Side-chain swaps in a nanobody directed at a bacterial rhodanese

The target was a rhodanese from a Flavobacteriaceae bacterium, possibly a single domain of the protein.

Target sequence: MDLDQDKWLKKFNHSKNSKIIDVRTPQEFQEFRIPNSVNVDFYDPQNFIKKITPLNKEAYYFLYCKSGVRSNNSCTIMKDMGFKNVYNLVGGISDWSGEVLK

Starting nanobody sequence: DVQLVESGGGLVHPGGSLRLSCAASGRRFSIYPIGWFRQAPGKDREFVAAISSSGGSTYYADSVQGRFTISRDNDKNSVYLQMNSLKPEDTAVYYCAAGLMDRDLTKESWYAYWGRGTQVTVSS

This is the structural model for those sequences.
């Protein structure tokens, strides 16, 4: 489900068992990232599936990438895998006006 | 999960034809681009053909261009590789694979799911 950043962050803060997943490359993640995110690189598809498959499919996942394209694709794949609550950050970190870590 | 099963392999004389099938068990085969790769004994696995998730784009290795045709039937959750004018050099285990996005479909590392393979032997 595509959410603008205000709705995305609000829903993250009000969801139990929520995780933020950064699906960018490790290099992108190390330079600049949203707080509380974990990195699972979508451009490494075998590892992406390996890391996503054992996750609790009833929990809440908040995905982002640079522009929202990789993370939209990631959400589509995760929904096909049976994940119930998967939310994409529209515009990605490029449009993000909230807190970031270096 | 997507589970891929190849079929249609076998023994054929040079100049003959075979049709390989890749069937998926899973919810939606139509969201996955599909590639065929092959590995001859003692060789690296190499790209053969790929088709985009919608079926709108197809890609072929130079060695099979004009002889092989990849197609998909999303209603049957299947992808096919029609192999014509087969040569001894086409002898290999053929694998189907599913990627996660319509990008770089000739690159083996871009594929997340792999079948177990089907043997094709072209014997003179």

The target site comprised helical residues P45, Q46, F48, I49, T76, I77, D80 and M81, and loop residues F42, Y43 and K57. The nanobody's CDR1 loop initially lay against I77, D80 and M81, while CDR3 covered the stretch from F42 to I49. Numbering runs sequentially along each chain and follows no antibody scheme.

Each step was compared with the parent sequence, the best design up to that point. All structures, gains, losses and ties described here were computed, not measured.

Against the starting sequence, M101→H + W110→R likely lost heavily on binding. In CDR3, M101 had rested against target F42, and W110 against target Y43 and P45. The variant could not be placed reliably. More polar side chains may have suited this nonpolar surface poorly.

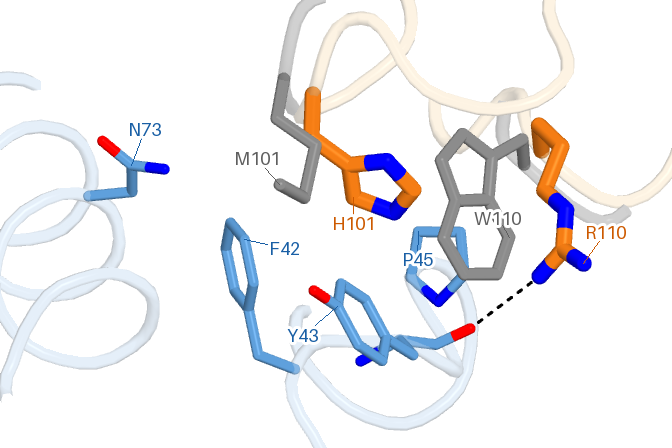
M101→H + W110→R near target F42, Y43, P45 and N73, with old side chains gray, new ones orange and target residues blue. Dashes in these pictures mark polar contacts in a single prediction; the text counts only contacts that most of the models share.

Following L100→V + M101→L, the complex showed severely impaired predicted binding. Binder L100 had reached from CDR3 into a hydrophobic patch of target F42, P45, F48, I49 and I77. Valine may have been too short, but no dependable pose emerged, and the swaps' effects could not be separated.

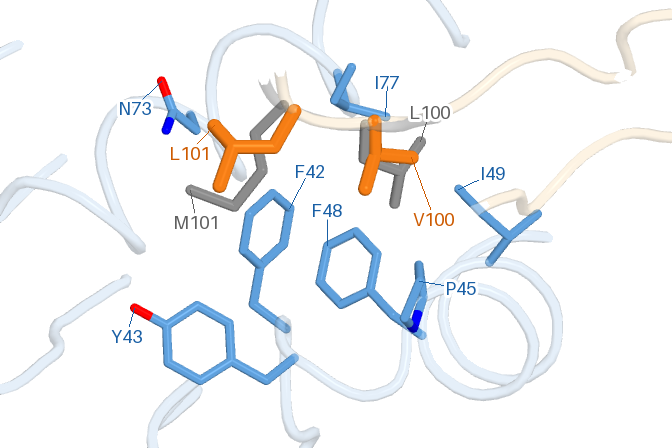
L100→V + M101→L beside target F42, P45, F48, I49 and I77.

Under Y32→A + L100→F, modelled binding was worse. In CDR1, Y32 had touched target I77 and hydrogen-bonded to D80. Alanine removed both ring and hydroxyl, while phenylalanine added bulk at position 100. The resulting binding geometry was uncertain.

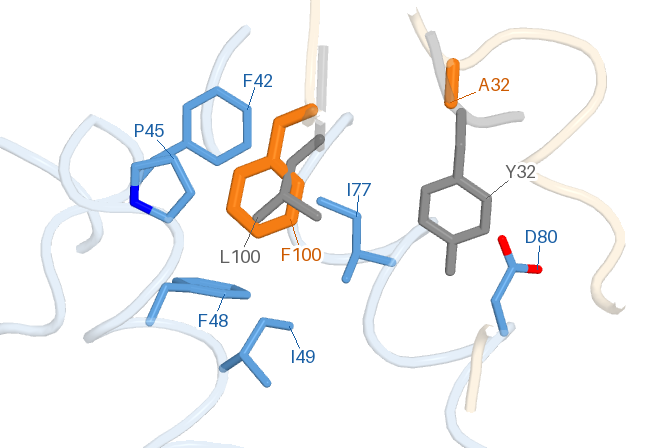
Y32→A + L100→F with target F42, P45, F48, I49, I77 and D80.

The Y32→P + S109→T variant was predicted to bind worse. P32 made no stable contact, whereas CDR3 position 109 still only grazed target P45. Binder R27 and I31 each lost a contact with target D80, and L100 lost target F48, suggesting that proline may have distorted CDR1.

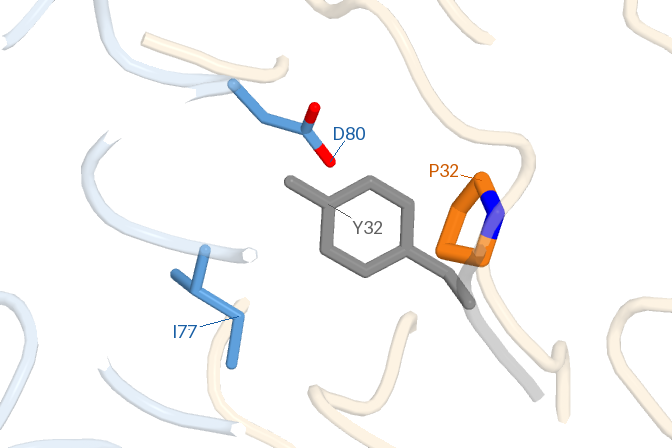
Y32→P beside target I77 and D80.

Against the parent sequence, Y32→F + Y111→D likely lost by a wide margin. The first swap removed the hydroxyl facing target D80. The second put a charge at a CDR3 position whose backbone had bonded to target Q46. No reliable structure was available to distinguish these effects.

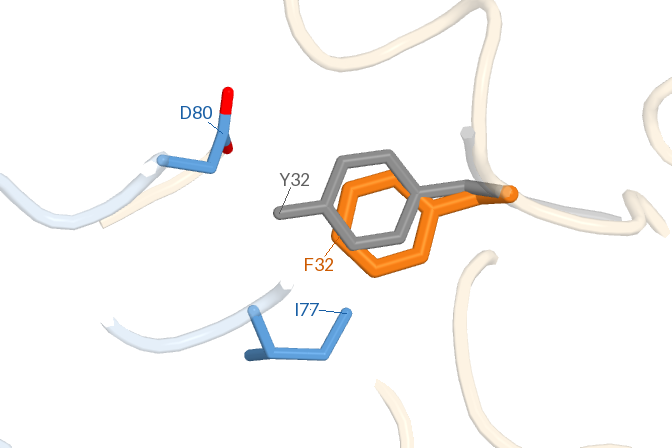
Y32→F laid onto the parent's pose, beside target I77 and D80.

Following S53→K + Y111→F, predicted binding improved. K53 in CDR2 brushed target N73, and F111 kept the backbone hydrogen bond to target Q46, although binder Y32 slipped off target I77. These contacts did not clearly explain the gain. Both swaps entered the parent sequence.

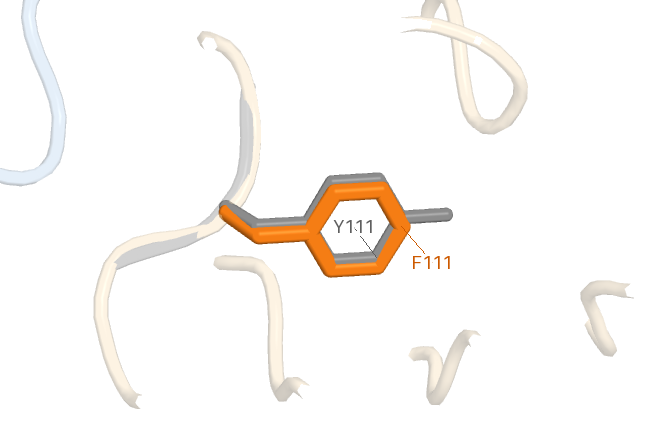
Y111→F, with no target residue close enough to draw.

Under R28→N + F111→Y, modelled binding was better. In CDR1, N28 formed a backbone hydrogen bond to target D80, which arginine had only grazed. The restored Y111 kept its bond to target Q46, and binder Y32 regained target I77. Neither swap could be credited alone, and both were carried forward.

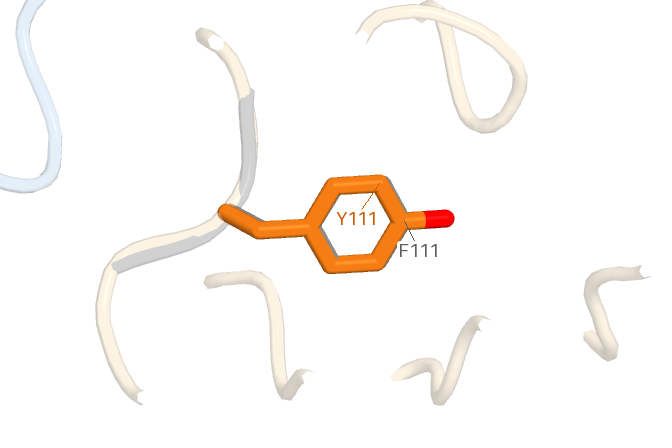
F111→Y, with no target residue within drawing range.

The K53→S variant was predicted to bind worse. In this parent, K53 hydrogen-bonded to target N73, whereas serine made no lasting contact. This single reversion supported keeping lysine, probably for its longer reach.

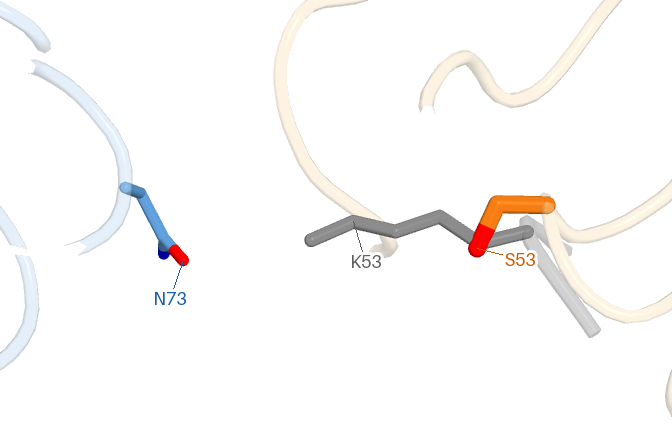
K53→S beside target N73.

Against the parent sequence, I31→R + L100→V likely lost badly on binding. I31 in CDR1 had lain against target T76, I77 and D80. Arginine might have paired with D80, but no credible pose was found. Both variants carrying V100 had now fared very poorly, though neither isolated it.

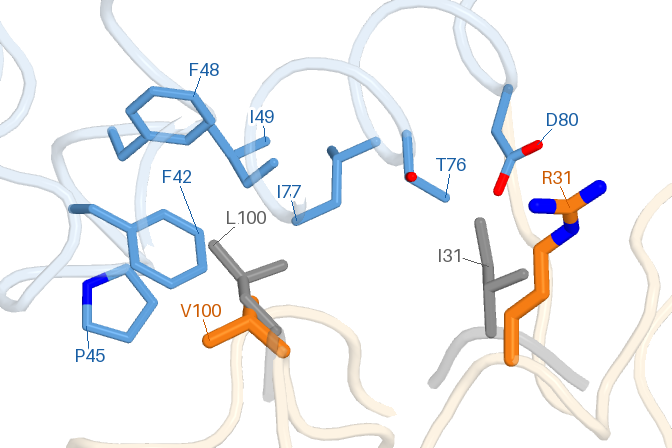
I31→R + L100→V with target F42, F48, I49, T76, I77 and D80.

Following R27→Q + Y111→W, predicted binding was greatly impaired. R27 in CDR1 had formed a salt bridge with target D80 and touched M81, while neutral glutamine only skimmed D80. Binder Y32 also lost target I77. W111 retained the backbone bond to target Q46, so the missing charge was a plausible but unproven cause.

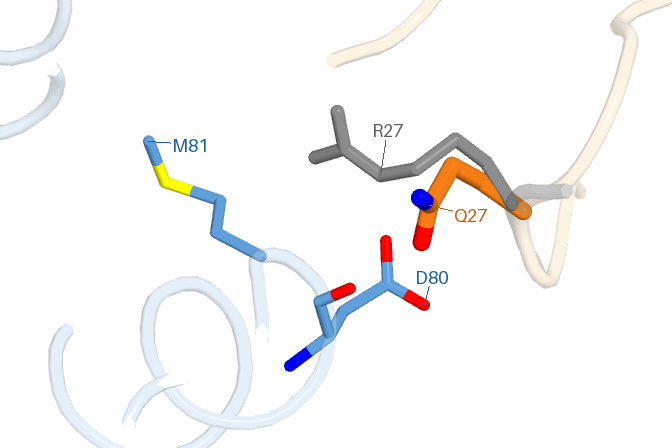
R27→Q beside target D80 and M81.

Under Y32→F + L100→F, modelled binding was far worse. F100 reached the same target residues as leucine, but F32 lost the hydrogen bond to target D80 and the contact with I77. Binder R27, N28 and R103 also lost contacts with target M81, D80 and Y43, respectively. The missing hydroxyl, the added bulk or both may have unsettled the loops.

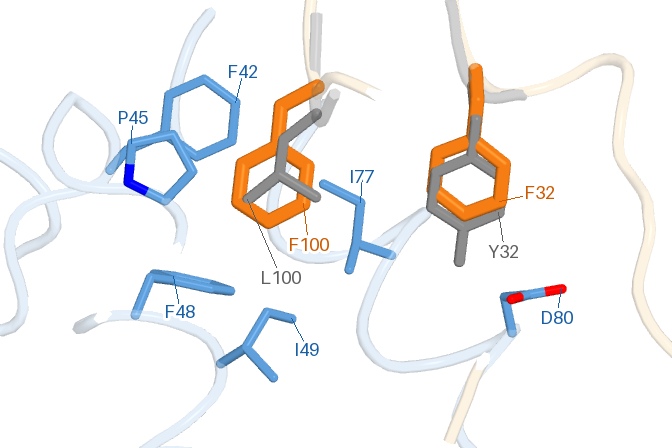
Y32→F + L100→F with target F42, P45, F48, I49, I77 and D80.

The R27→H + L100→Y variant was predicted to bind much worse. Its pose was unresolved. Histidine, shorter and mostly neutral, was unlikely to replace the salt bridge to target D80, and tyrosine may have been too large or polar for the hydrophobic patch.

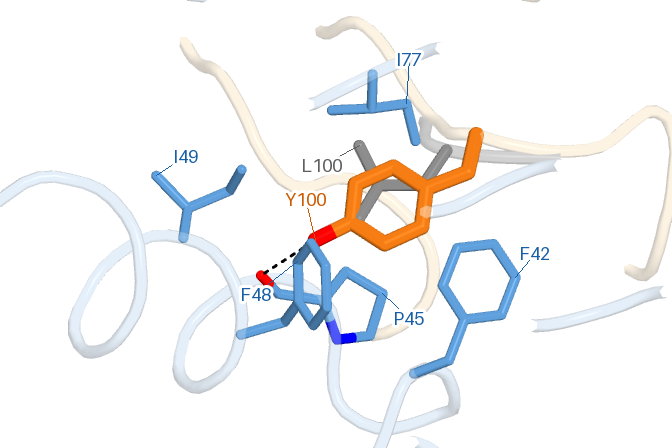
L100→Y among target F42, P45, F48, I49 and I77.

Against the parent sequence, Y32→N likely lost substantially. Asparagine only brushed target I77 and made no bond to D80, and binder N28 lost its own bond to D80. Polarity alone was apparently insufficient: tyrosine's ring seemed to provide both packing and the reach to position a hydroxyl.

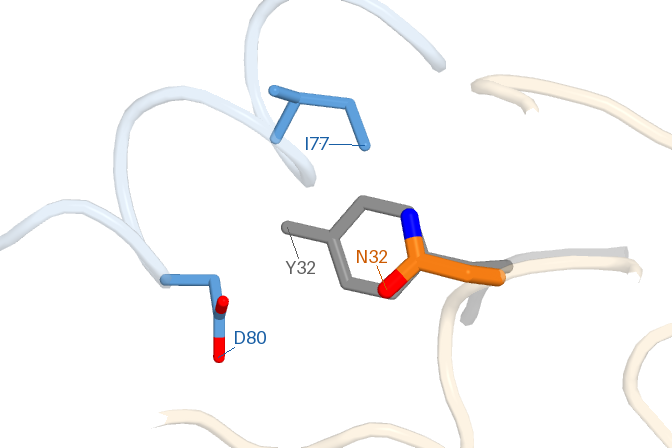
Y32→N beside target I77 and D80.

Following L100→P, predicted binding fell sharply. Proline retained target F42 and P45 but lost F48, I49 and I77, and binder Y32 also parted from I77. The compact ring probably left the patch underfilled and may have constrained the CDR3 backbone.

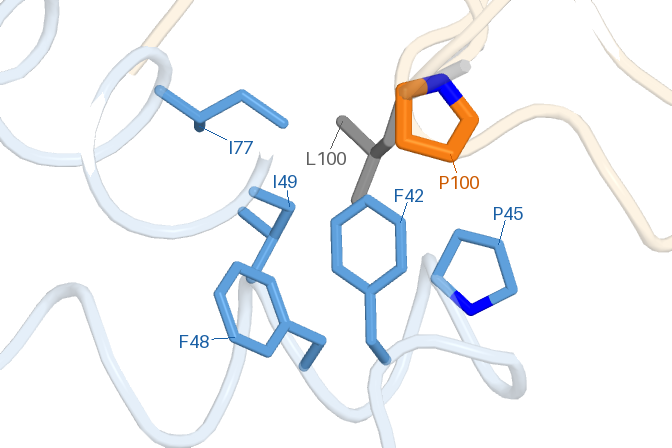
L100→P among target F42, P45, F48, I49 and I77.

Under W110→M, modelled binding was better. Methionine kept target P45 but gave up Y43, and binder R103 lost its hydrogen bond to Y43. In exchange, binder M101 reached target Y43 and binder A112 reached target I49. The slimmer, flexible side chain may have let CDR3 settle more closely. M110 joined the parent sequence.

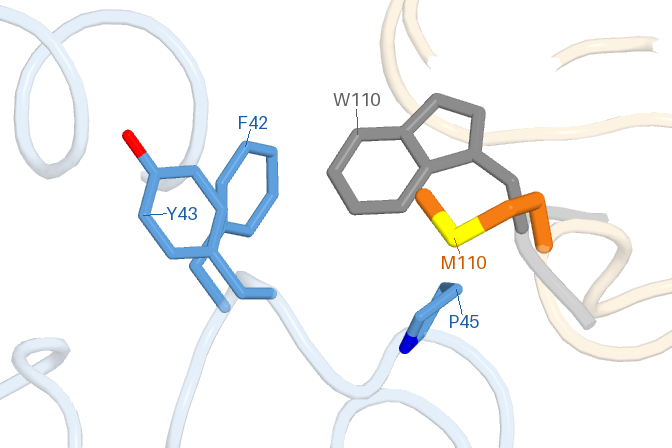
W110→M beside target F42, Y43 and P45.

The P33→A + M101→H variant was predicted to bind worse. Position 33 in CDR1 had no stable target contact before or after, and H101 still touched target F42 and Y43. However, binder R27 lost target M81, and N28 lost its bond to target D80. Proline may have supported CDR1's shape, though histidine could also have contributed to the loss.

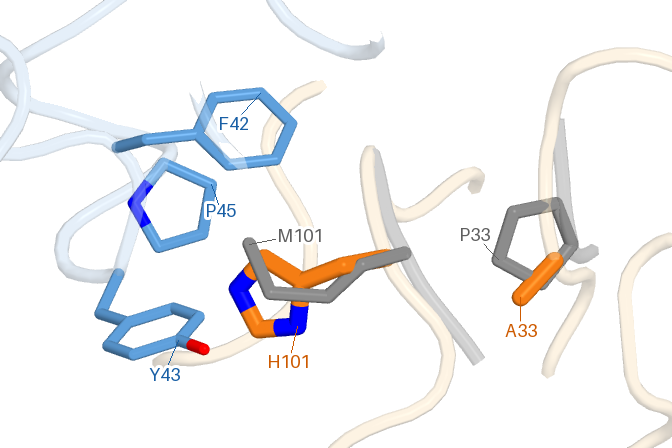
P33→A + M101→H with target F42, Y43 and P45.

Against the parent sequence, I34→M + R103→Y likely tied on binding. Position 34 stayed off the interface, and Y103 in CDR3 rested against target Y43 as arginine had. Contacts gained, including binder K53's bond to target N73, may have offset losses such as binder L100's contact with target F48. The parent was retained.

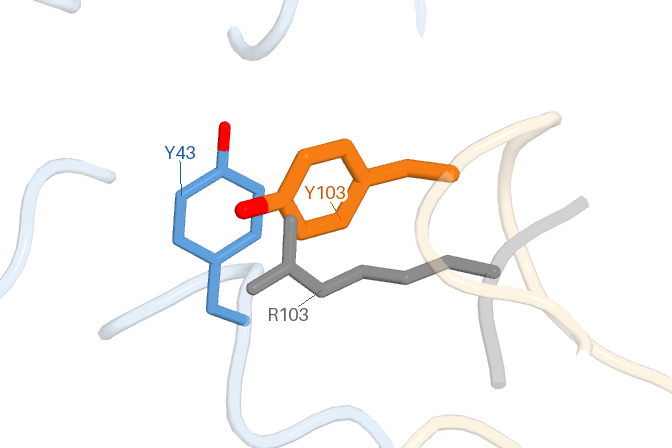
R103→Y beside target Y43.

Following R27→G + Y32→W, predicted binding was severely impaired. Both new residues only skimmed target D80. The salt bridge and tyrosine's hydrogen bond disappeared, along with packing against target M81 and I77, probably weakening CDR1's hold.

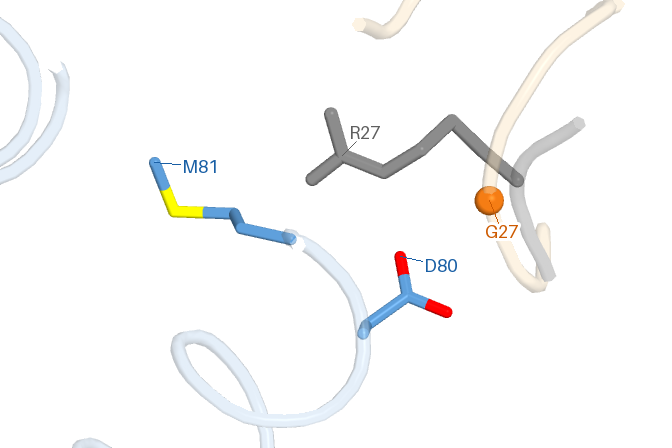
R27→G beside target D80 and M81.

The best design overall carried R28→N + S53→K + W110→M. It was predicted to bind far better than the starting nanobody, with a confidently modelled interface.

Final nanobody sequence: DVQLVESGGGLVHPGGSLRLSCAASGRNFSIYPIGWFRQAPGKDREFVAAISKSGGSTYYADSVQGRFTISRDNDKNSVYLQMNSLKPEDTAVYYCAAGLMDRDLTKESMYAYWGRGTQVTVSS

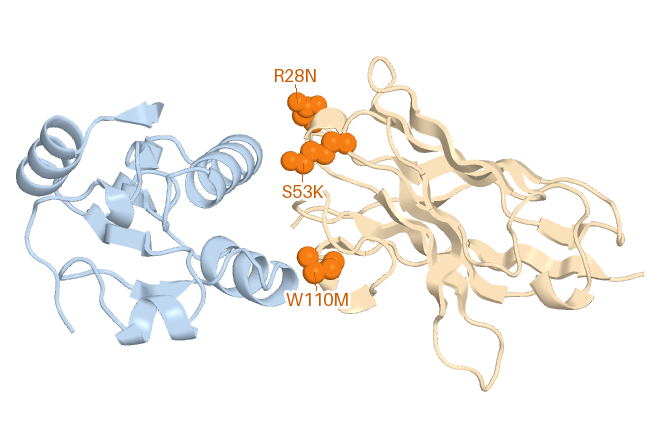
The final complex, with the target pale blue, the binder pale orange and side chains that differ from the start as orange spheres.

The predictions favored a binder that combined polar bonds to target D80 with hydrophobic packing on target F42, P45, F48, I49 and I77. Around D80, they favored a long, positive side chain at binder position 27 and tyrosine's ring and hydroxyl at 32, accompanied by I31 packing and a backbone bond from N28. On the hydrophobic patch they favored leucine at binder position 100, with flexible methionines at 101 and 110 covering target F42, Y43 and P45. Lysine was preferred to serine at binder position 53, although its bond to target N73 came and went. Binder position 111 held target Q46 through a backbone bond with tyrosine, phenylalanine or tryptophan.

The changes to avoid were removing the charge of binder R27, replacing Y32, and making L100 smaller or aromatic. Every variant with such a change had worse predicted binding, although only Y32→N and L100→P were tested alone.